Designing a helical binder for a DUF6973 domain-containing protein

How does a small protein grip a surface that is oily in the middle and polar at both ends? The target, a DUF6973 domain-containing protein from Clostridia, offers a largely helical site where leucines, isoleucines and aromatic rings lie between amides and charged groups. A binder has to cover the hydrophobic parts while finding partners for the polar groups it takes away from water.

Target sequence: MFVLNEQELFNQNLIKGLKAIWAGYKADTEDREKYNDSVLHNGNGDAFRHAYWNALMVKYIDYSWAYDWATAHEEGATGQPAIEKEMDLYNNMMGRTLVLGNESKSDEEIADIIQNAVRNGKMKRIVDNKLVPTNSEGEK

Starting binder sequence: FLTFEEVKQEFKKTLKQLKENRKELKRELKFYKKLLKESGGGDKEAKKKIKKAKRILKLNAANIKTDEELREDFLEEARRRSQ

Structure prediction before any mutation:
Amino acid sequence: MFVLNEQELFNQNLIKGLKAIWAGYKADTEDREKYNDSVLHNGNGDAFRHAYWNALMVKYIDYSWAYDWATAHEEGATGQPAIEKEMDLYNNMMGRTLVLGNESKSDEEIADIIQNAVRNGKMKRIVDNKLVPTNSEGEK
Amino acid sequence: FLTFEEVKQEFKKTLKQLKENRKELKRELKFYKKLLKESGGGDKEAKKKIKKAKRILKLNAANIKTDEELREDFLEEARRRSQ
Repeated sequence: MFVLNEQELFNQNLIKGLKAIWAGYKADTEDREKYNDSVLHNGNGDAFRHAYWNALMVKYIDYSWAYDWATAHEEGATGQPAIEKEMDLYNNMMGRTLVLGNESKSDEEIADIIQNAVRNGKMKRIVDNKLVPTNSEGEK
Repeated sequence: FLTFEEVKQEFKKTLKQLKENRKELKRELKFYKKLLKESGGGDKEAKKKIKKAKRILKLNAANIKTDEELREDFLEEARRRSQ
């Protein structure tokens, strides 16, 4: 006899993971639409992708789950320089913060909110091994 | 971030797991319905298990639909990226 509580938890957690994977794919796709390849790693596009990914996870799932999933992702990255991890964690947090109160907006509207934040220096990128504010460099 | 093939396999794997879970939930529901019938309707624990299994089956069905819809959106986005 199987325990119904375990089957309920399975159904709750499995789809959340799938939503997180979908959010990641959508964030990567939108990033490549909005930003030149030159800024996708450690640049403005990197900031956009991480923030948008986290914003979508908050919208699709919830804040707490998005925090745990994104943090586990960054902690599991082997060989990543500490400064890149610091940048990613900051941008992840910014995305989760910016979507609060905007969860009912379309994915496209949320992407615009995130890009505006990147454009206005609200996120972090790496230049000459230092964390600096984002800007509009590399926008398509 | 996952590659196209890795994402595709996750959707396929998740759908298979949800469908297998659906079969198990339906088997359990049938079992508890049999217990209730044999008790003449007096088995209160069987009634509780039937209610819970039905609720989980509704969640499972919604999850299968979501998986299929997200997969279609994913394939459409992948096609758009290749343009």

The binder has 83 residues and lays two helices along this site. All structures and binding effects described here are inferred by computation, and none is observed in an experiment. Each trial is compared with the baseline, meaning the best design up to that point.

1. What happens if binder arginine 81, near the end of the second helix, is changed to tyrosine? The modelled interface deteriorates. Arg81 forms a salt bridge with target Asp28 and packs against target Thr29, although it also sits near the like charge of target Arg32. The tyrosine variant has no reliable placement on the target, so its contacts are unknown. A neutral ring removes both the repulsion and the salt bridge, and the salt bridge probably matters more. Arg81 stays.

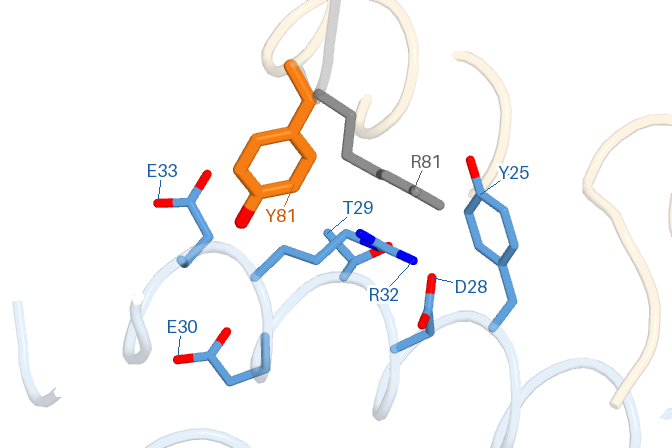
Arginine 81 to tyrosine, laid onto the earlier design's pose near target Asp28, Thr29 and Arg32, with the old side chain gray, the new one orange and target residues blue. Each close-up shows one of several predicted models, with close polar atoms joined by dashes; a bond that most other predictions lack is treated as absent in the text.

2. What about glutamate 28 to glutamine, in the binder's first helix? The design is predicted to bind far better. Glu28 packs against target Phe2 and hydrogen-bonds to target Gln7, whereas Gln28 hydrogen-bonds to the backbone of Phe2. The two side chains have nearly the same shape, but the amide is neutral and can donate hydrogen bonds as well as accept them, which may suit this end of the target. Elsewhere, binder Gln17 gains contact with target Leu14, while binder Asn21 loses its hydrogen bond to target Asn11 and binder Leu70 leaves target Leu18. This variant becomes the baseline.

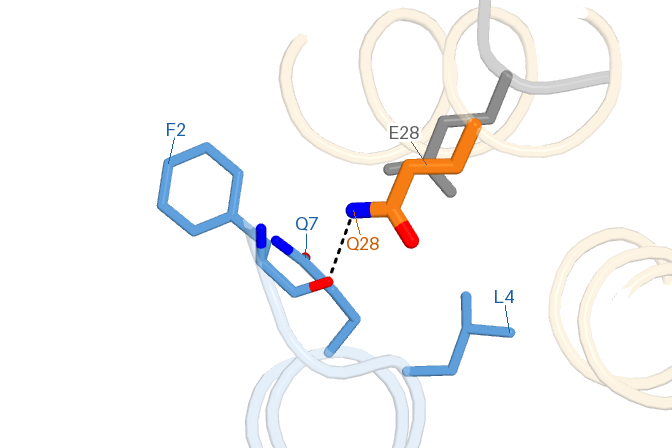
Glutamate 28 to glutamine, beside target Phe2, Leu4 and Gln7.

3. How does the second helix respond to phenylalanine 74 to aspartate? The variant comes out far behind in the prediction. Binder Phe74 rests against the rings of target Trp22 and Tyr25, and with aspartate the complex has no dependable arrangement. A short carboxylate covers little of those rings and is costly to remove from water, which likely explains the loss. Phe74 is retained.

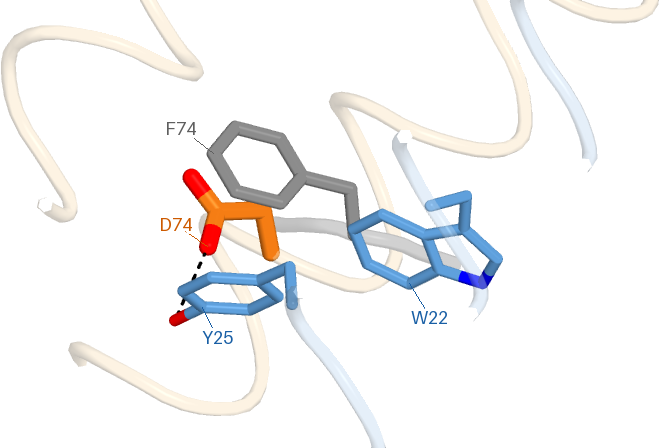
Phenylalanine 74 to aspartate, beside target Trp22 and Tyr25.

4. And leucine 18 to aspartate, in the middle of the first helix? The modelled interface deteriorates sharply. Binder Leu18 packs against target Leu14, while the aspartate variant cannot be positioned with confidence. The substitution presumably puts a charge against a hydrocarbon surface that offers it no partner, and aspartate is also a poorer helix former. The leucine stays.

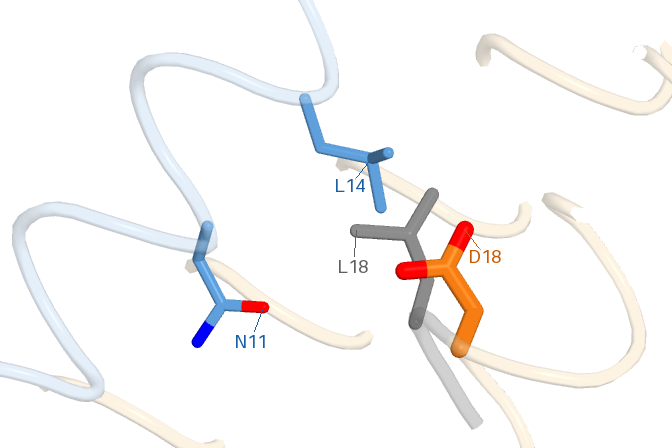
Leucine 18 to aspartate, near target Asn11 and Leu14.

5. What follows from phenylalanine 4 to valine, at the start of the first helix? Predicted binding is far worse. Binder Phe4 only grazes target Tyr25, yet with valine the model settles on no trustworthy complex. So light a contact does not explain the result. The ring may help hold the binder's own helices together, but that is conjecture. The baseline keeps Phe4.

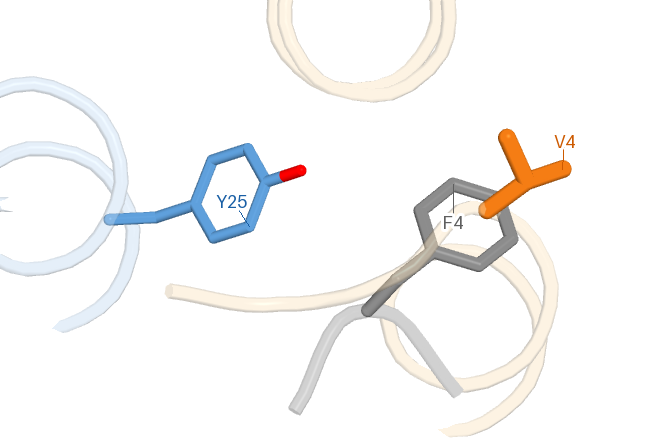
Phenylalanine 4 to valine, laid onto the earlier design's pose near target Tyr25.

6. Suppose glutamine 28 to phenylalanine is combined with isoleucine 56 to methionine: how does the pair fare? It falls far behind in the prediction. In the baseline, binder Gln28 bonds to the backbone of target Phe2, and binder Ile56, in the second helix, packs against target Leu4 and Glu8. The variant's position is too uncertain to assign new contacts. Phenylalanine cannot make that side-chain hydrogen bond, and methionine is more flexible than isoleucine, but their effects cannot be separated. Neither is kept.

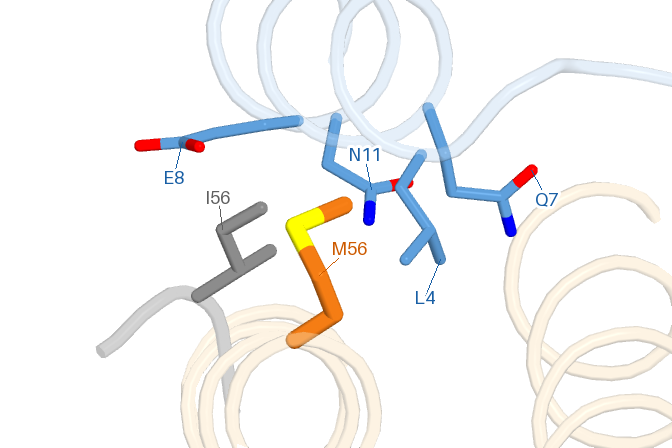
Isoleucine 56 to methionine, among target Leu4, Gln7, Glu8 and Asn11.

7. What do lysine 52 to glycine and phenylalanine 74 to asparagine do together? The modelled interface deteriorates greatly. Binder Lys52, in the second helix, lies against target Leu4 and hydrogen-bonds to target Asn5, while Phe74 covers target Trp22 and Tyr25. No credible placement emerges for the variant. Glycine removes a whole side chain and tends to loosen a helix, and asparagine is small and polar for an aromatic patch. Either could be responsible, and both are discarded.

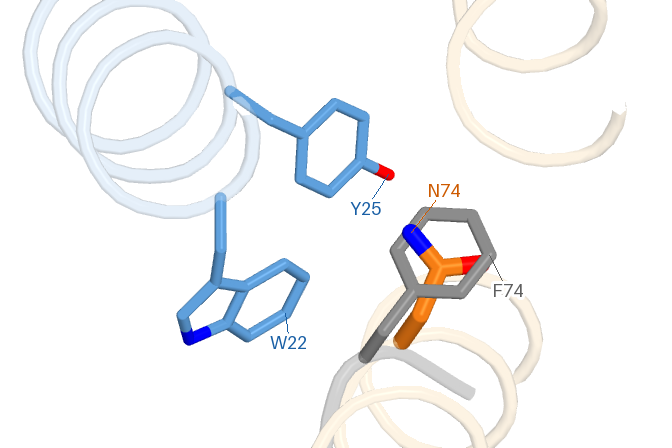
Phenylalanine 74 to asparagine, beside target Trp22 and Tyr25.

8. How about two neighbours in the first helix, arginine 27 to glutamine and glutamine 28 to methionine? The design is predicted to bind much worse, and its orientation is uncertain. Binder Arg27 has no consistent contact with the target, whereas Gln28 has its bond to the Phe2 backbone. Methionine has a similar reach but lacks the amide, which makes it the likelier cause, although the pair cannot establish that. The baseline stands.

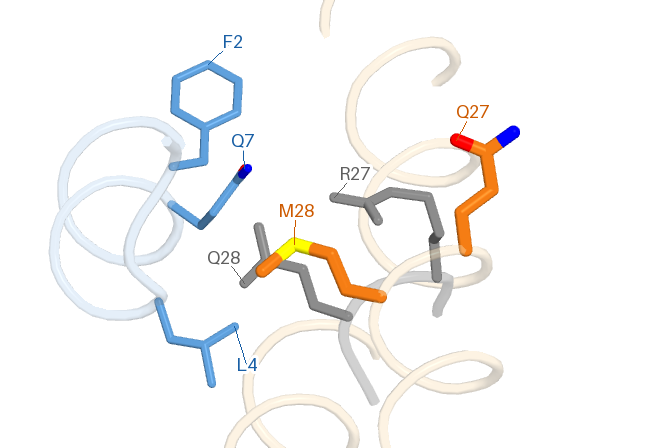
Glutamine 28 to methionine and arginine 27 to glutamine, with target Phe2, Leu4 and Gln7.

9. What is the effect of phenylalanine 74 to tyrosine? The variant lands far behind in the prediction. It keeps the ring that meets target Trp22 and Tyr25 and adds only a hydroxyl, yet no reliable complex forms in the model. Being aromatic is evidently not enough. The position may have little room for an extra atom or little tolerance for a polar group, and the latter would also fit the aspartate and asparagine variants. Phe74 remains.

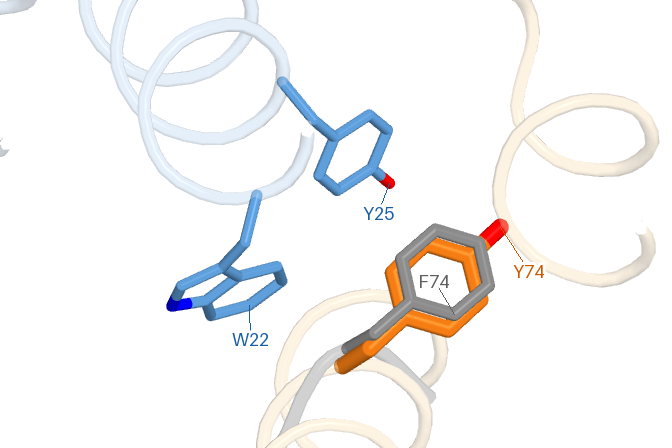
Phenylalanine 74 to tyrosine, beside target Trp22 and Tyr25.

10. Where does lysine 52 to phenylalanine lead? The modelled interface deteriorates severely. Binder Lys52 offers its hydrocarbon stem to target Leu4 and a hydrogen bond to target Asn5, while the phenylalanine variant has no well-defined position. A ring could in principle cover the leucine, but like glycine it has no side-chain donor for the asparagine. This suggests that both parts of the lysine are useful, and it is retained.

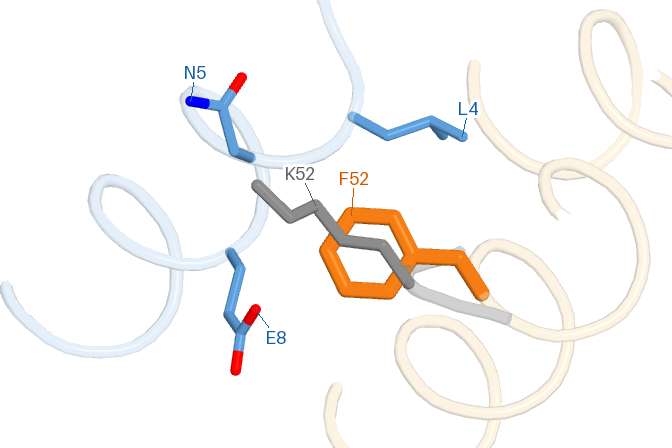
Lysine 52 to phenylalanine, near target Leu4, Asn5 and Glu8.

11. How does glutamine 28 to serine compare with the baseline? It is predicted to bind far worse. The hydrogen bond to the backbone of target Phe2 disappears, and Ser28 merely brushes target Met1 and Gln7. Binder Asn21 regains its bond to target Asn11, but that does not make up the difference. Serine is polar but probably too short to reach the partner that glutamine finds. Gln28 stays.

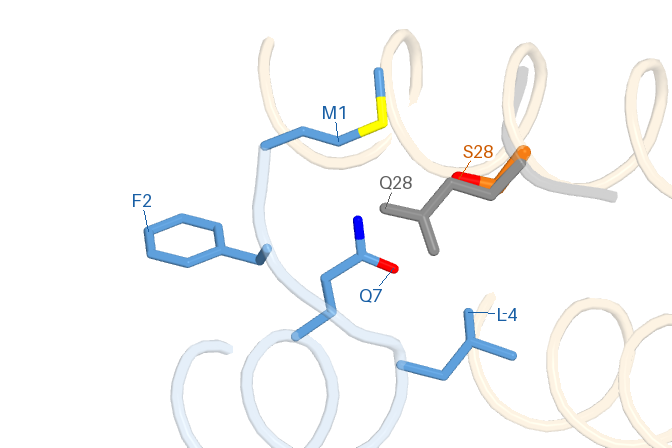
Glutamine 28 to serine, with target Met1, Phe2, Leu4 and Gln7.

12. What comes of phenylalanine 11 to leucine, in the first helix? The design comes out a long way behind in the prediction. Binder Phe11 packs against target Leu18, and with leucine the model cannot say where the binder sits. Both side chains are hydrophobic, so the ring's greater size or flat shape may be what counts, whether against the target or within the binder. Phe11 is kept.

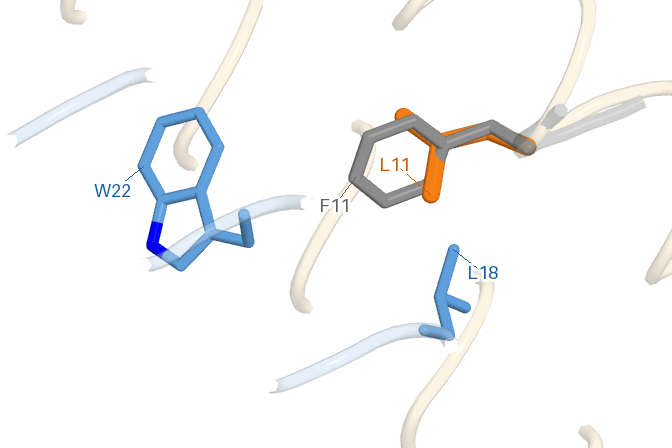
Phenylalanine 11 to leucine, near target Leu18 and Trp22.

13. And threonine 66 to tyrosine, midway along the second helix? The modelled interface deteriorates markedly. Binder Thr66 touches target Ile15, and Tyr66 keeps that contact while extending to target Lys19. Binder Phe1 also gains contact with target His50, and binder Asn21 and Asn63 gain hydrogen bonds to target Asn11, but the salt bridge from binder Arg81 to target Asp28 is lost. The bulky ring may shift how the helix sits, though these contacts do not fully account for so large a decline. Additional contacts need not mean a better design, and Thr66 remains.

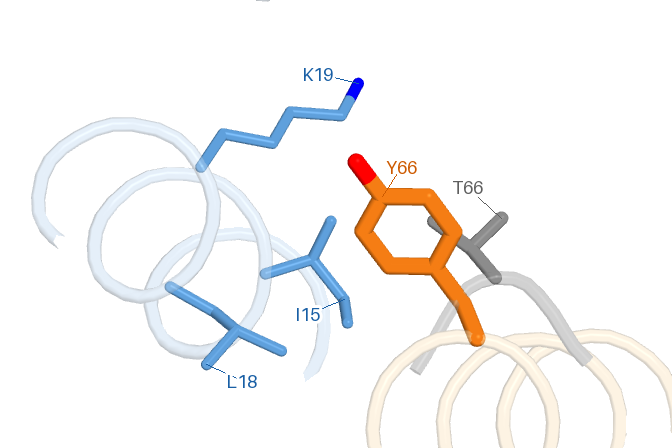
Threonine 66 to tyrosine, beside target Ile15, Leu18 and Lys19.

14. What about glutamine 28 to tyrosine? Predicted binding is much worse, with no convincing placement from which to read new contacts. Tyrosine can form hydrogen bonds, but its hydroxyl sits at the end of a rigid ring and probably cannot reproduce glutamine's approach to the backbone of target Phe2. Taken with the glutamate, serine, methionine and phenylalanine variants, this points to a preference for a neutral hydrogen-bonding group at a particular distance. The baseline is unchanged.

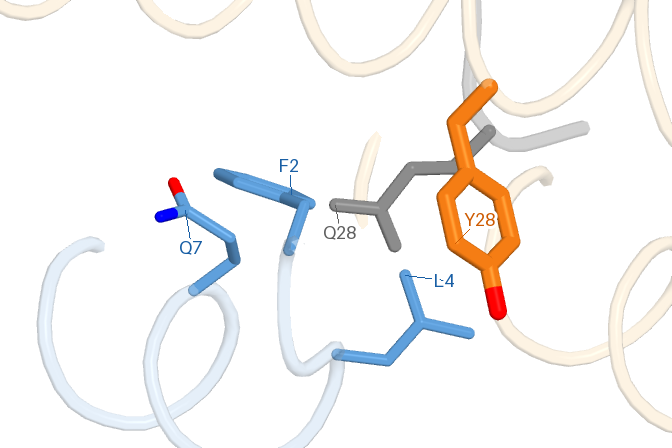
Glutamine 28 to tyrosine, beside target Phe2, Leu4 and Gln7.

15. How do threonine 14 to asparagine and phenylalanine 74 to arginine fare together? They come out far behind in the prediction, and the binder's position is unresolved. Binder Thr14, in the first helix, packs against target Leu14 and Leu18, and asparagine lacks its methyl group. Arginine brings a charge to the place where Phe74 meets target Trp22 and Tyr25. Both substitutions add polarity at hydrophobic contacts, a plausible cause, but neither can be singled out. Neither is carried forward.

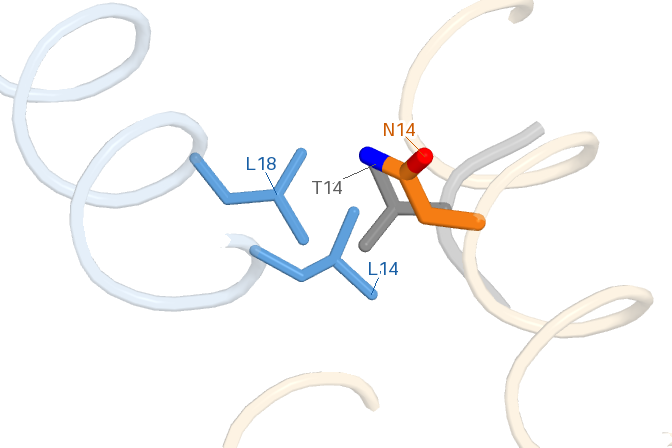
Threonine 14 to asparagine, beside target Leu14 and Leu18.

16. What happens with valine 7 to threonine, early in the first helix? The modelled interface improves. In the baseline, binder Val7 packs against target Ile21, whereas Thr7 packs against target Tyr25. Farther away, binder Asn63 gains a hydrogen bond to target Gln12, and binder Asn21 loses contact with target Phe10. Threonine keeps valine's branched shape while swapping a methyl for a hydroxyl, so it may allow a small adjustment in how the binder sits. The contacts leave the exact cause open. The variant is the new baseline.

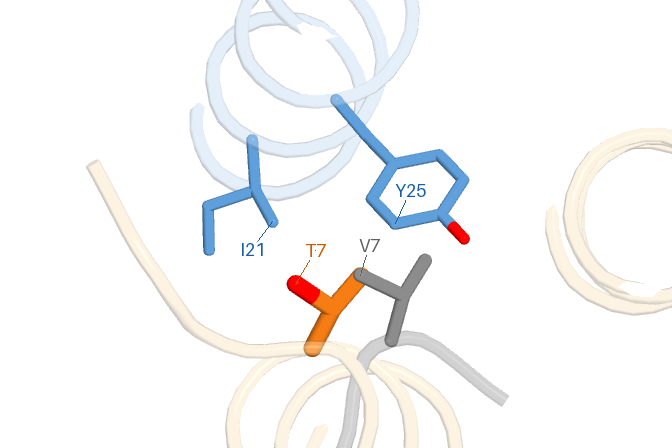
Valine 7 to threonine, near target Ile21 and Tyr25.

17. What do lysine 8 to arginine and aspartate 67 to histidine do together? The design is predicted to bind better. At binder position 8, in the first helix, neither side chain makes a lasting target contact. In the second helix, His67 packs against target Leu18, as Asp67 does, and a largely neutral ring plausibly suits that leucine better than a carboxylate. Binder Leu70 gains contacts with target Leu18 and Lys19, binder Asn63 bonds to the backbone of target Asn11, and binder Leu2 loses contact with target Ile21. The gain belongs to the pair, since neither substitution is tested alone, and both are kept.

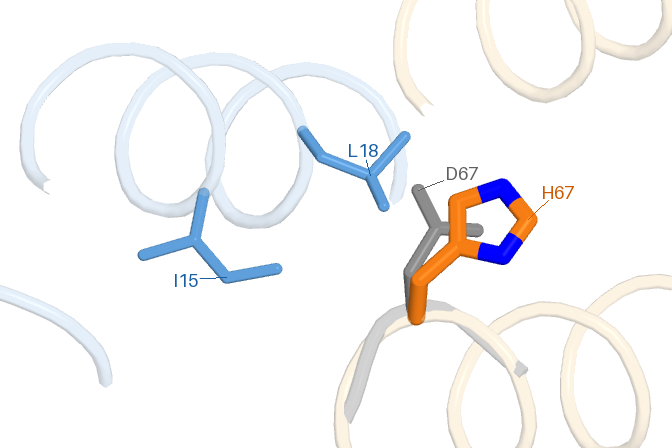
Aspartate 67 to histidine, beside target Ile15 and Leu18.

The best design overall is the one from trial 17, carrying valine 7 to threonine, lysine 8 to arginine, glutamate 28 to glutamine and aspartate 67 to histidine. It is predicted to bind far better than the starting design, and its interface is modelled with confidence.

Final binder sequence: FLTFEETRQEFKKTLKQLKENRKELKRQLKFYKKLLKESGGGDKEAKKKIKKAKRILKLNAANIKTHEELREDFLEEARRRSQ

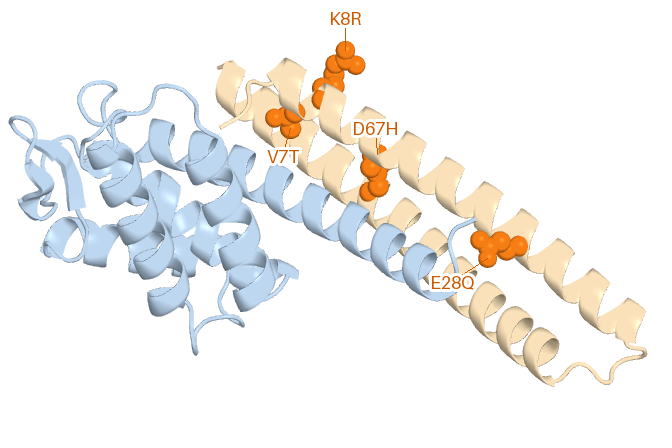
The whole final complex, with the target pale blue, the binder pale orange and the side chains that differ from the start as orange spheres.

So what does this target want from a binder? At the end of the site formed by the target's first residues, the predictions favor a neutral amide with glutamine's reach at binder position 28, bonding to the Phe2 backbone. Beside it they favor Lys52, which serves both target Leu4 and Asn5. In the final model, binder Arg55 pairs with target Glu8, and binder Asn21, Asn60 and Asn63 bond to target Gln7, Asn11 and Gln12, although these binder positions are untested.

Across the middle, the predictions favor closely fitted hydrophobic side chains: binder Leu18 on target Leu14, Phe11 on target Leu18, and Phe74 on target Trp22 and Tyr25. They prefer threonine at binder positions 7 and 66, and support His67 in combination with Arg8. Binder Phe4 is worth keeping despite its light contact, and at the far end a positive Arg81 suits target Asp28.

The predictions weigh against putting charge on the central hydrophobic contacts, shrinking the phenylalanines at binder positions 4 and 11, adding even a hydroxyl at 74, and placing aromatic rings at 28, 52, 66 or 81.